Designing a nanobody against an HMA domain-containing protein from Massilia

Target sequence: MEHSLQLNAVLDQSSVDKMLGVLRTMPGIRTVEIAAGSSRVELRYDDDLTSPQEIDTTISRSGFPLLRRPARSGGCCGSCGGV

Starting nanobody, numbered sequentially along the chain: QVQLQESGGGLVQAGGSLRLSCAASERIESFDAMGWFRQGPGKEREFAAAITRDEDRTYYADSVKGRFTISRDNDKNTVYLQMNSLKPDDTAVYYCAAADFPYRTGSYVHFDDAYWGQGTQVTVSS

Here is the predicted structure of the unmutated complex.
Amino acid sequence: MEHSLQLNAVLDQSSVDKMLGVLRTMPGIRTVEIAAGSSRVELRYDDDLTSPQEIDTTISRSGFPLLRRPARSGGCCGSCGGV
Amino acid sequence: QVQLQESGGGLVQAGGSLRLSCAASERIESFDAMGWFRQGPGKEREFAAAITRDEDRTYYADSVKGRFTISRDNDKNTVYLQMNSLKPDDTAVYYCAAADFPYRTGSYVHFDDAYWGQGTQVTVSS
């Protein structure tokens, strides 16, 4: 499965290294495309092991605020009744 | 301990072909990626080709794209690098590698915590 992260800021090399360190600890992350000078991270994951919501939550908690609408929003409670 | 054994290197004329093989001591499908890196004389080791567990996606360095083909045979527990249209600039020690969590910057694939083979010399004469 593919997932795109759109970040609030452009990554520098230290942020790239930090984000790779975080993603390496997550089960189910298959591949990551990431570079300094970009604000977008493309990844592939195993949907049996993780989810876009878990990825977004983990990345945000690690200090990488995400832009709205790069993927599904993380909050289940606010959108459970809407389609 | 993971062990990787390369074979198939040697001396070949420019325009020729070689096929490298890499046999693994553990099941190769247990790694997120297998690949080939090379180190030419006086140069740093550089990415050449990779194949990932994710849908057997393949990636090539720009310098080898269209000439090299990576493949794997899970039943034989072996990864291959078919090298065609060889040039003197392809002269290098070729290393097989296995890694979890490969990452990409464009066409370049990085293996940070890889297991490495001993290397096999490929020499292309003009």

All structures and binding outcomes here are computed, and none has been measured.

The first design carries Y103L in the nanobody's CDR3 and is predicted to weaken binding. Y103 rests against target L20, in a helix, and V32, in a strand. With leucine there is no reliable model of the complex. Leucine is also hydrophobic, so the site may need the reach or flat face of a ring. The starting sequence remains the working design.

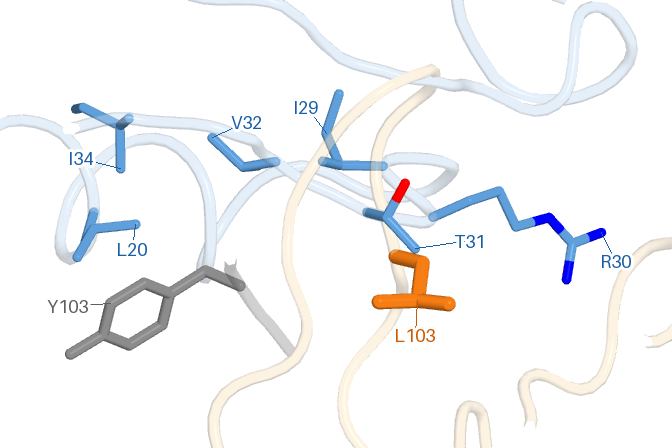
Y103L laid onto the earlier pose near target L20, V32 and I34, with the old side chain gray, the new one orange and target residues blue. Only one of the repeated predictions is pictured each time, with dashes for its possible hydrogen bonds; the text goes by what most predictions agree on, which may be fewer bonds.

T52I, in CDR2, leaves predicted affinity about the same. Threonine only grazes target T31, as does isoleucine, while nearby binder D54 stops packing against target R44. Replacing a hydroxyl with more hydrocarbon seems to offer little when the side chain is hardly buried, and the mutation is not kept.

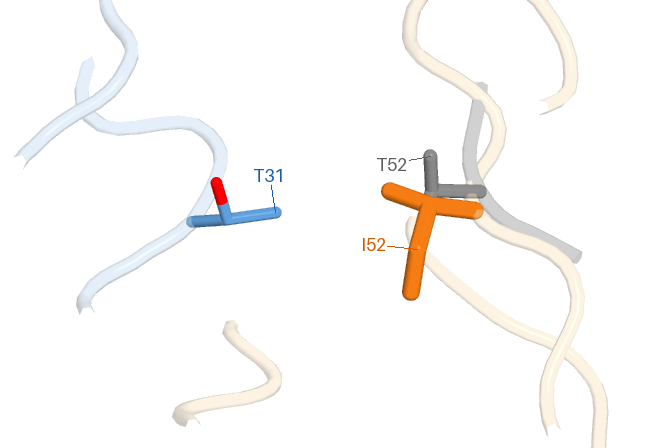
T52I beside target T31.

The CDR3 combination Y103F, R104W and D113E underperforms in silico. In the working design, Y103 contacts target L20 and V32, D113 forms a salt bridge with target R24, and R104 forms one with target E33 while its backbone hydrogen-bonds to target V32 and I34. The variant cannot be placed with confidence. Tryptophan is the most drastic substitution, but the loss cannot be assigned to any one mutation.

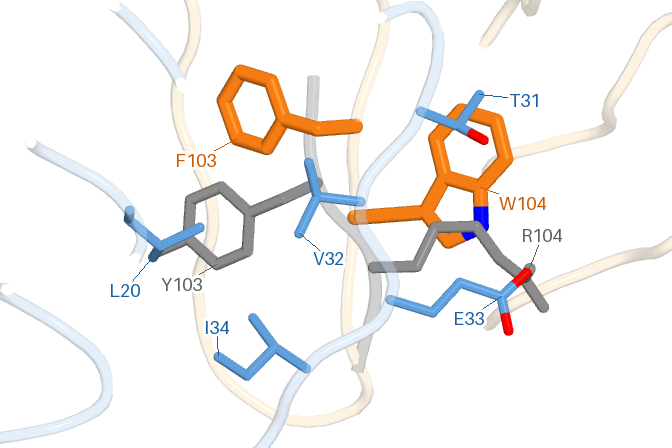
R104W and Y103F near target L20, V32, E33 and I34.

With F101I in CDR3, predicted affinity falls. F101 lies against target L20, L23, R24, I29 and V32, a largely hydrophobic patch between helix and strand. The isoleucine variant has no dependable pose, perhaps because a shorter, branched side chain cannot cover the patch as the ring does. Phenylalanine stays.

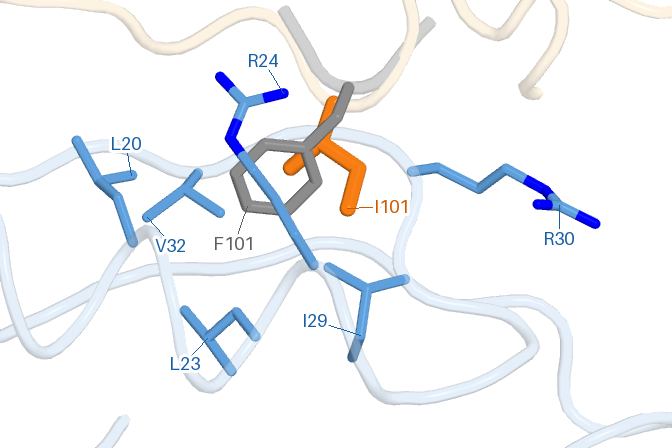
F101I among target L20, L23, R24, I29 and V32.

D32N, in CDR1, is predicted to strengthen binding greatly. Aspartate only brushes target I29 and R30, whereas asparagine hydrogen-bonds to the backbone of I29 and packs against R30. The two side chains are nearly the same size, but the amide can donate a hydrogen bond to a backbone carbonyl, which a carboxylate cannot. That probably explains the gain, and this becomes the working design.

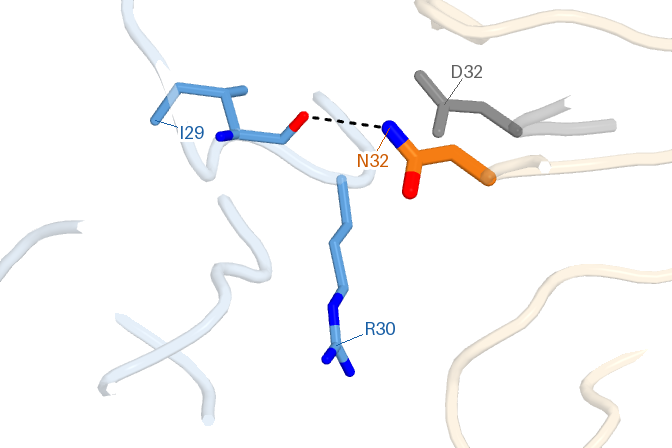
D32N next to target I29 and R30.

At the same position, N32I is predicted to be severely damaging. Isoleucine has no polar side-chain group to replace the bond from N32 to the target I29 backbone, and no credible complex emerges. This supports the idea that the site needs a small donor, so asparagine is retained.

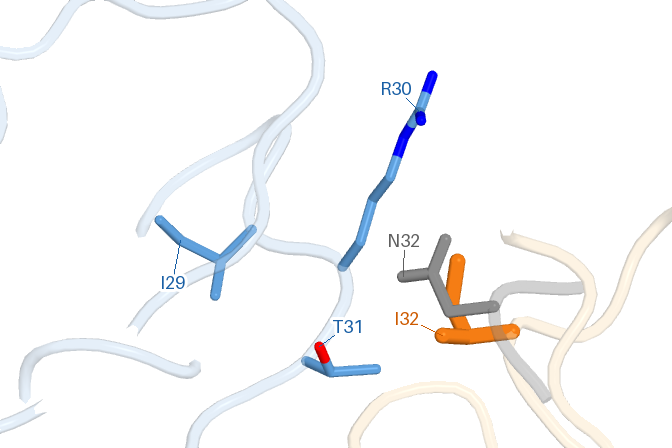
N32I near target I29, R30 and T31.

Predicted affinity drops sharply with Y103P in CDR3. The ring that met target L20 and V32 is gone, and the binder's placement becomes uncertain. Proline also restricts the backbone, which could disturb the neighboring residue 104 where it pairs with the target strand.

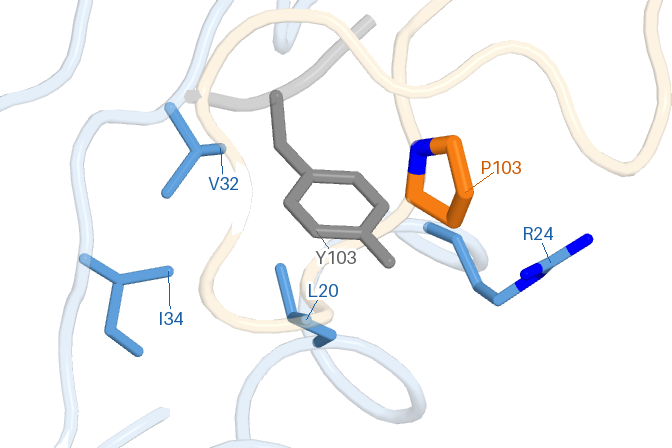
Y103P laid onto the earlier pose near target L20, V32 and I34.

Y103N also underperforms by a wide margin in silico, again without a trustworthy pose. A small polar amide is a poor partner for target L20 and V32. Since leucine, proline and asparagine all fare worse, loss of the large aromatic side chain is the simplest shared explanation. The working design keeps Y103.

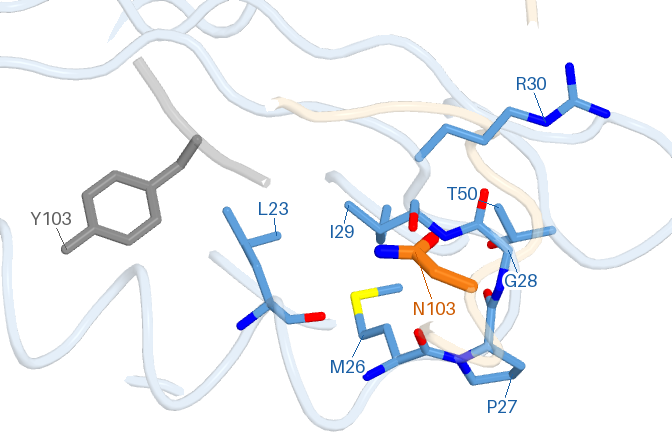
Y103N laid onto the earlier pose, with target L23, I29 and R30 among the residues drawn.

R104I, in CDR3, is predicted to be advantageous. Isoleucine gives up the salt bridge to target E33 but still packs against that residue, and the backbone hydrogen bonds to target V32 and I34 remain. Binder D54 also loses its salt bridge to target R44. No new contact explains the gain, though a beta-branched residue may favor the extended backbone needed to pair with a strand. I104 joins N32 in the working design.

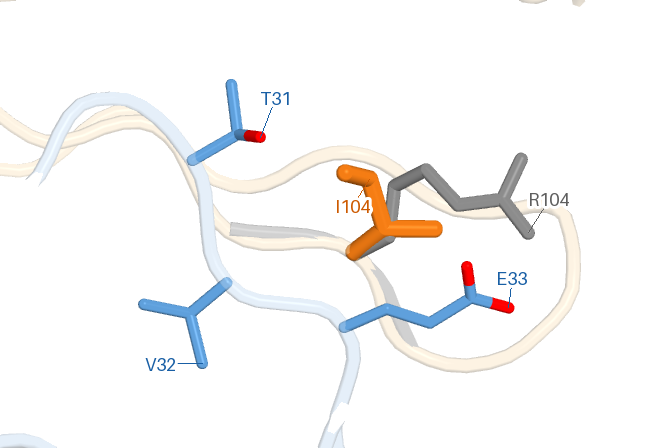
R104I alongside target T31, V32 and E33.

Combining T52I in CDR2 with F101L and T105V in CDR3 is predicted to weaken binding greatly. T52 has been resting on target T31, which isoleucine only skims. Of the target residues that F101 covered, L20, L23, R24 and V32, leucine keeps just R24. Position 105 stays at the fringe of target I34, and binder G106 gains a backbone hydrogen bond to I34. The lost hydrophobic cover is a plausible cause, although this design cannot separate the mutations, and none is kept.

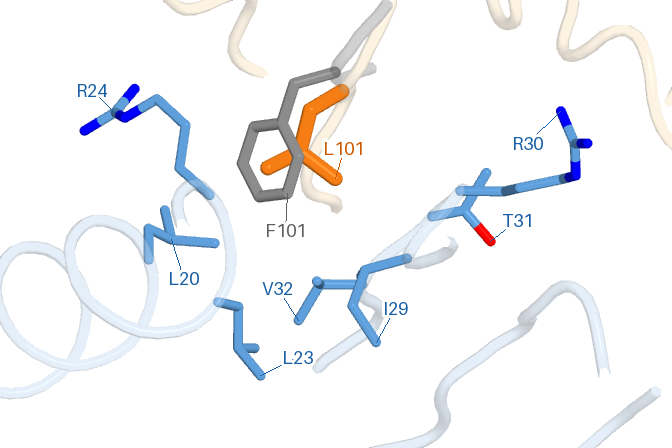
F101L facing target L20, L23, R24 and V32.

F101L alone also lowers predicted affinity steeply. Here leucine reaches target L23, R24, I29 and V32 but not L20. Binder P102 gains a backbone hydrogen bond to target V32, and binder D112 stops packing against target R24. Such modest contact changes do not fully explain the loss. Taken with F101I, the result suggests that an aromatic ring fits this patch better than a branched aliphatic group, and F101 stays.

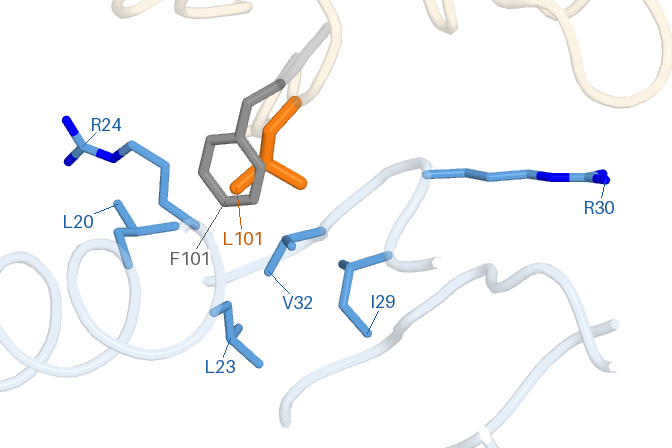
F101L against target L23, R24, I29 and V32, with L20 nearby.

A design with T52I and D54E in CDR2 and P102M in CDR3 outperforms the working design in silico. Position 52 shifts its packing from target T31 to R44. D54 had a salt bridge to target R30 and leaned on R44; the longer glutamate keeps that packing, bridges to R44 instead and hydrogen-bonds to the backbone of target M1. P102 made only glancing contacts, but M102 forms backbone hydrogen bonds with target R30 and V32. Unlike proline, methionine has a backbone NH to offer, which may extend the strand pairing.

Elsewhere, binder N32 now hydrogen-bonds to target T31 and the R30 backbone, and F101 trades target L20 for I29. Binder D112 loses its packing on target R24, and D113 its salt bridge there. T52I alone made no difference earlier, but the credit here belongs to the set, and all three mutations enter the working design.

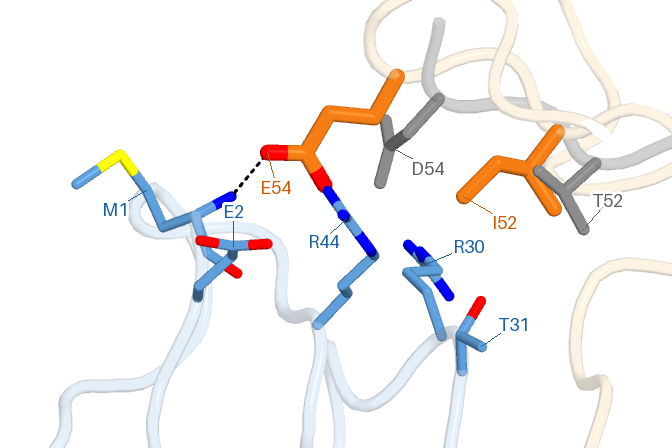
D54E and T52I near target M1, R30, T31 and R44.

T105V, in CDR3, is predicted to be tolerated, with no clear gain. Threonine just reaches target I34, while the similarly shaped but nonpolar valine contacts target V16. Binder G106 gains a backbone hydrogen bond to target I34, and F101 exchanges target L23 for R30. These shifts may offset one another, and T105 is retained.

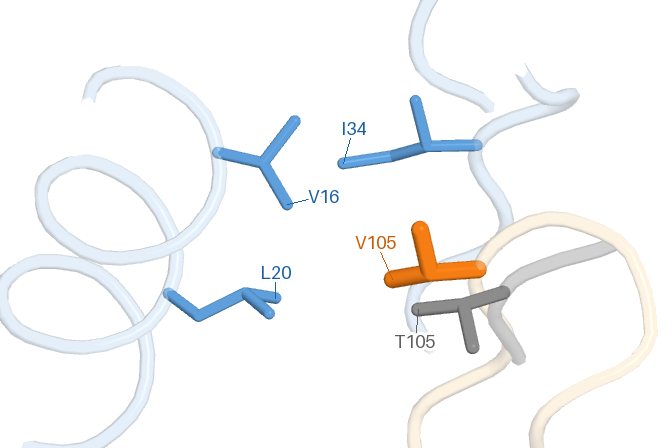
T105V near target V16, L20 and I34.

Together, N32R in CDR1, Y59H in CDR2 and Y103S in CDR3 are predicted to be highly damaging, and no convincing pose is found. N32 had hydrogen-bonded to target R30 and T31, Y103 had covered target L20 and V32, and Y59 lay only loosely near target T31 and R44. Arginine would bring bulk and positive charge beside R30, and serine removes the ring at 103. Either could account for the loss, and the set is dropped.

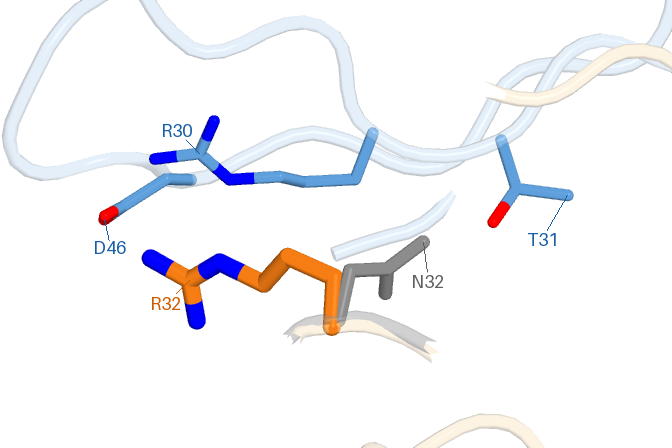
N32R laid onto the earlier pose near target R30, T31 and D46.

Predicted affinity falls a long way with M102Q, I104H and D112Y, all in CDR3. Q102 hydrogen-bonds to the target R30 backbone but lacks the pairing that M102 made with V32. H104 preserves the contacts of isoleucine, and Y112 replaces a salt bridge to target R24 with packing, as binder D113 regains its own bridge there. Binder N32 loses its hold on target T31 and its packing on R30, and E54 its bond to target M1. The thinner hydrogen-bond network may outweigh new packing by F101 and Y103, so the working design stands.

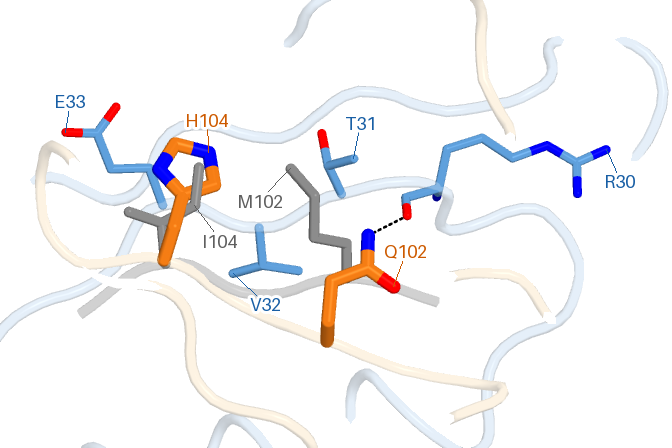
I104H and M102Q along target R30, T31, V32 and E33.

I52V in CDR2, with D100N and G106T in CDR3, is predicted to weaken binding substantially. The shorter valine leaves target R44 and only grazes T31, and binder E54 also stops packing against R44. Position 100 remains marginal near target R30, as does 106 near target I34 and A35. New contacts from binder F101 to target L20 and from T105 to I34 do not compensate. Poorer packing around R44 may be responsible, though losing a flexible glycine could also matter. None of these is carried forward.

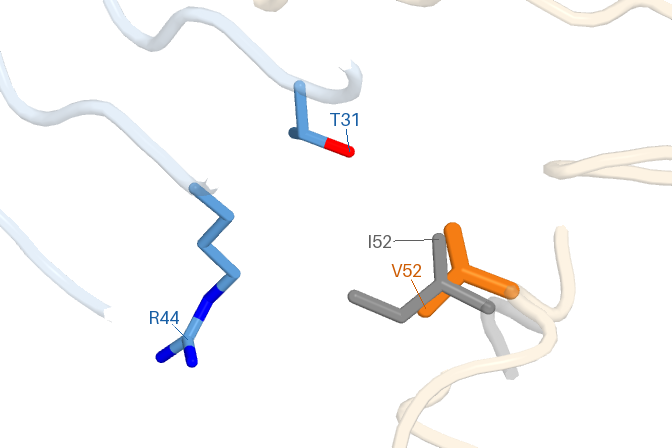
I52V between target T31 and R44.

The CDR3 mutations F101L, I104L and G106D together underperform in silico. L101 contacts target R24, I29 and R30, giving up the hydrophobic L23 and V32. L104 keeps the backbone bonds and the packing on target E33, and D106 only skirts target I34, A35 and A36. Binder T105 gains contact with target I34 and D113 bridges to target R24. The loss is consistent with F101L alone, but the other mutations cannot be judged separately.

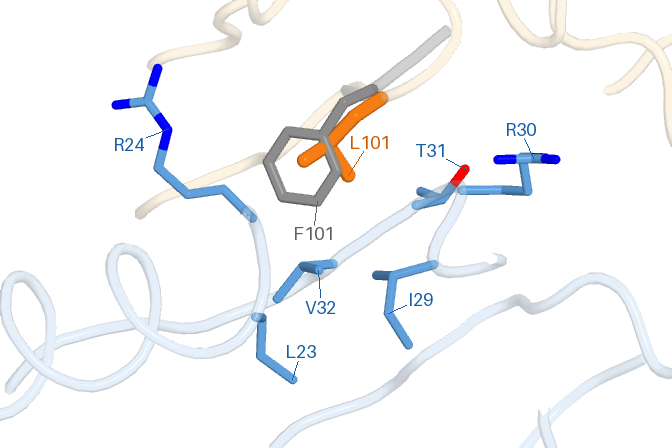
F101L near target R24, I29, R30 and V32.

The best design overall carries D32N, T52I, D54E, P102M and R104I. It is predicted to bind far better than the starting nanobody, with moderate confidence in the modelled interface.

Final sequence: QVQLQESGGGLVQAGGSLRLSCAASERIESFNAMGWFRQGPGKEREFAAAIIREEDRTYYADSVKGRFTISRDNDKNTVYLQMNSLKPDDTAVYYCAAADFMYITGSYVHFDDAYWGQGTQVTVSS

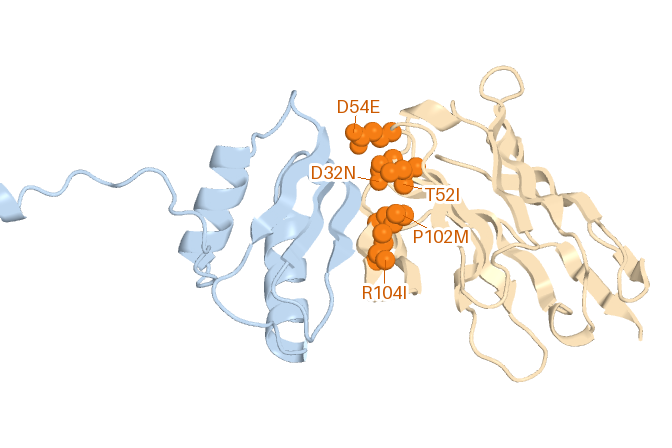
The final complex, with the target pale blue, the binder pale orange and the side chains that differ from the start as orange spheres.

The predictions favor a binder that pairs its CDR3 backbone with the target strand from R30 to I34 and sets aromatic rings on the adjoining hydrophobic surface. That means phenylalanine at binder position 101, against target L23, R24, I29 and V32, and tyrosine at 103, against target L20 and V32. Isoleucine suits 104, where the salt bridge to target E33 is dispensable. Position 32 favors asparagine, a small hydrogen-bond donor beside target R30 and T31. M102 on the strand, with I52 and E54 around target R44, is favored as a group, while binder D112 supplies a salt bridge to target R24.

The predictions argue against aliphatic replacements at 101, nonaromatic residues at 103, and aspartate or isoleucine at 32. They also caution against judging by added contacts alone, since several designs gain some while losing predicted affinity.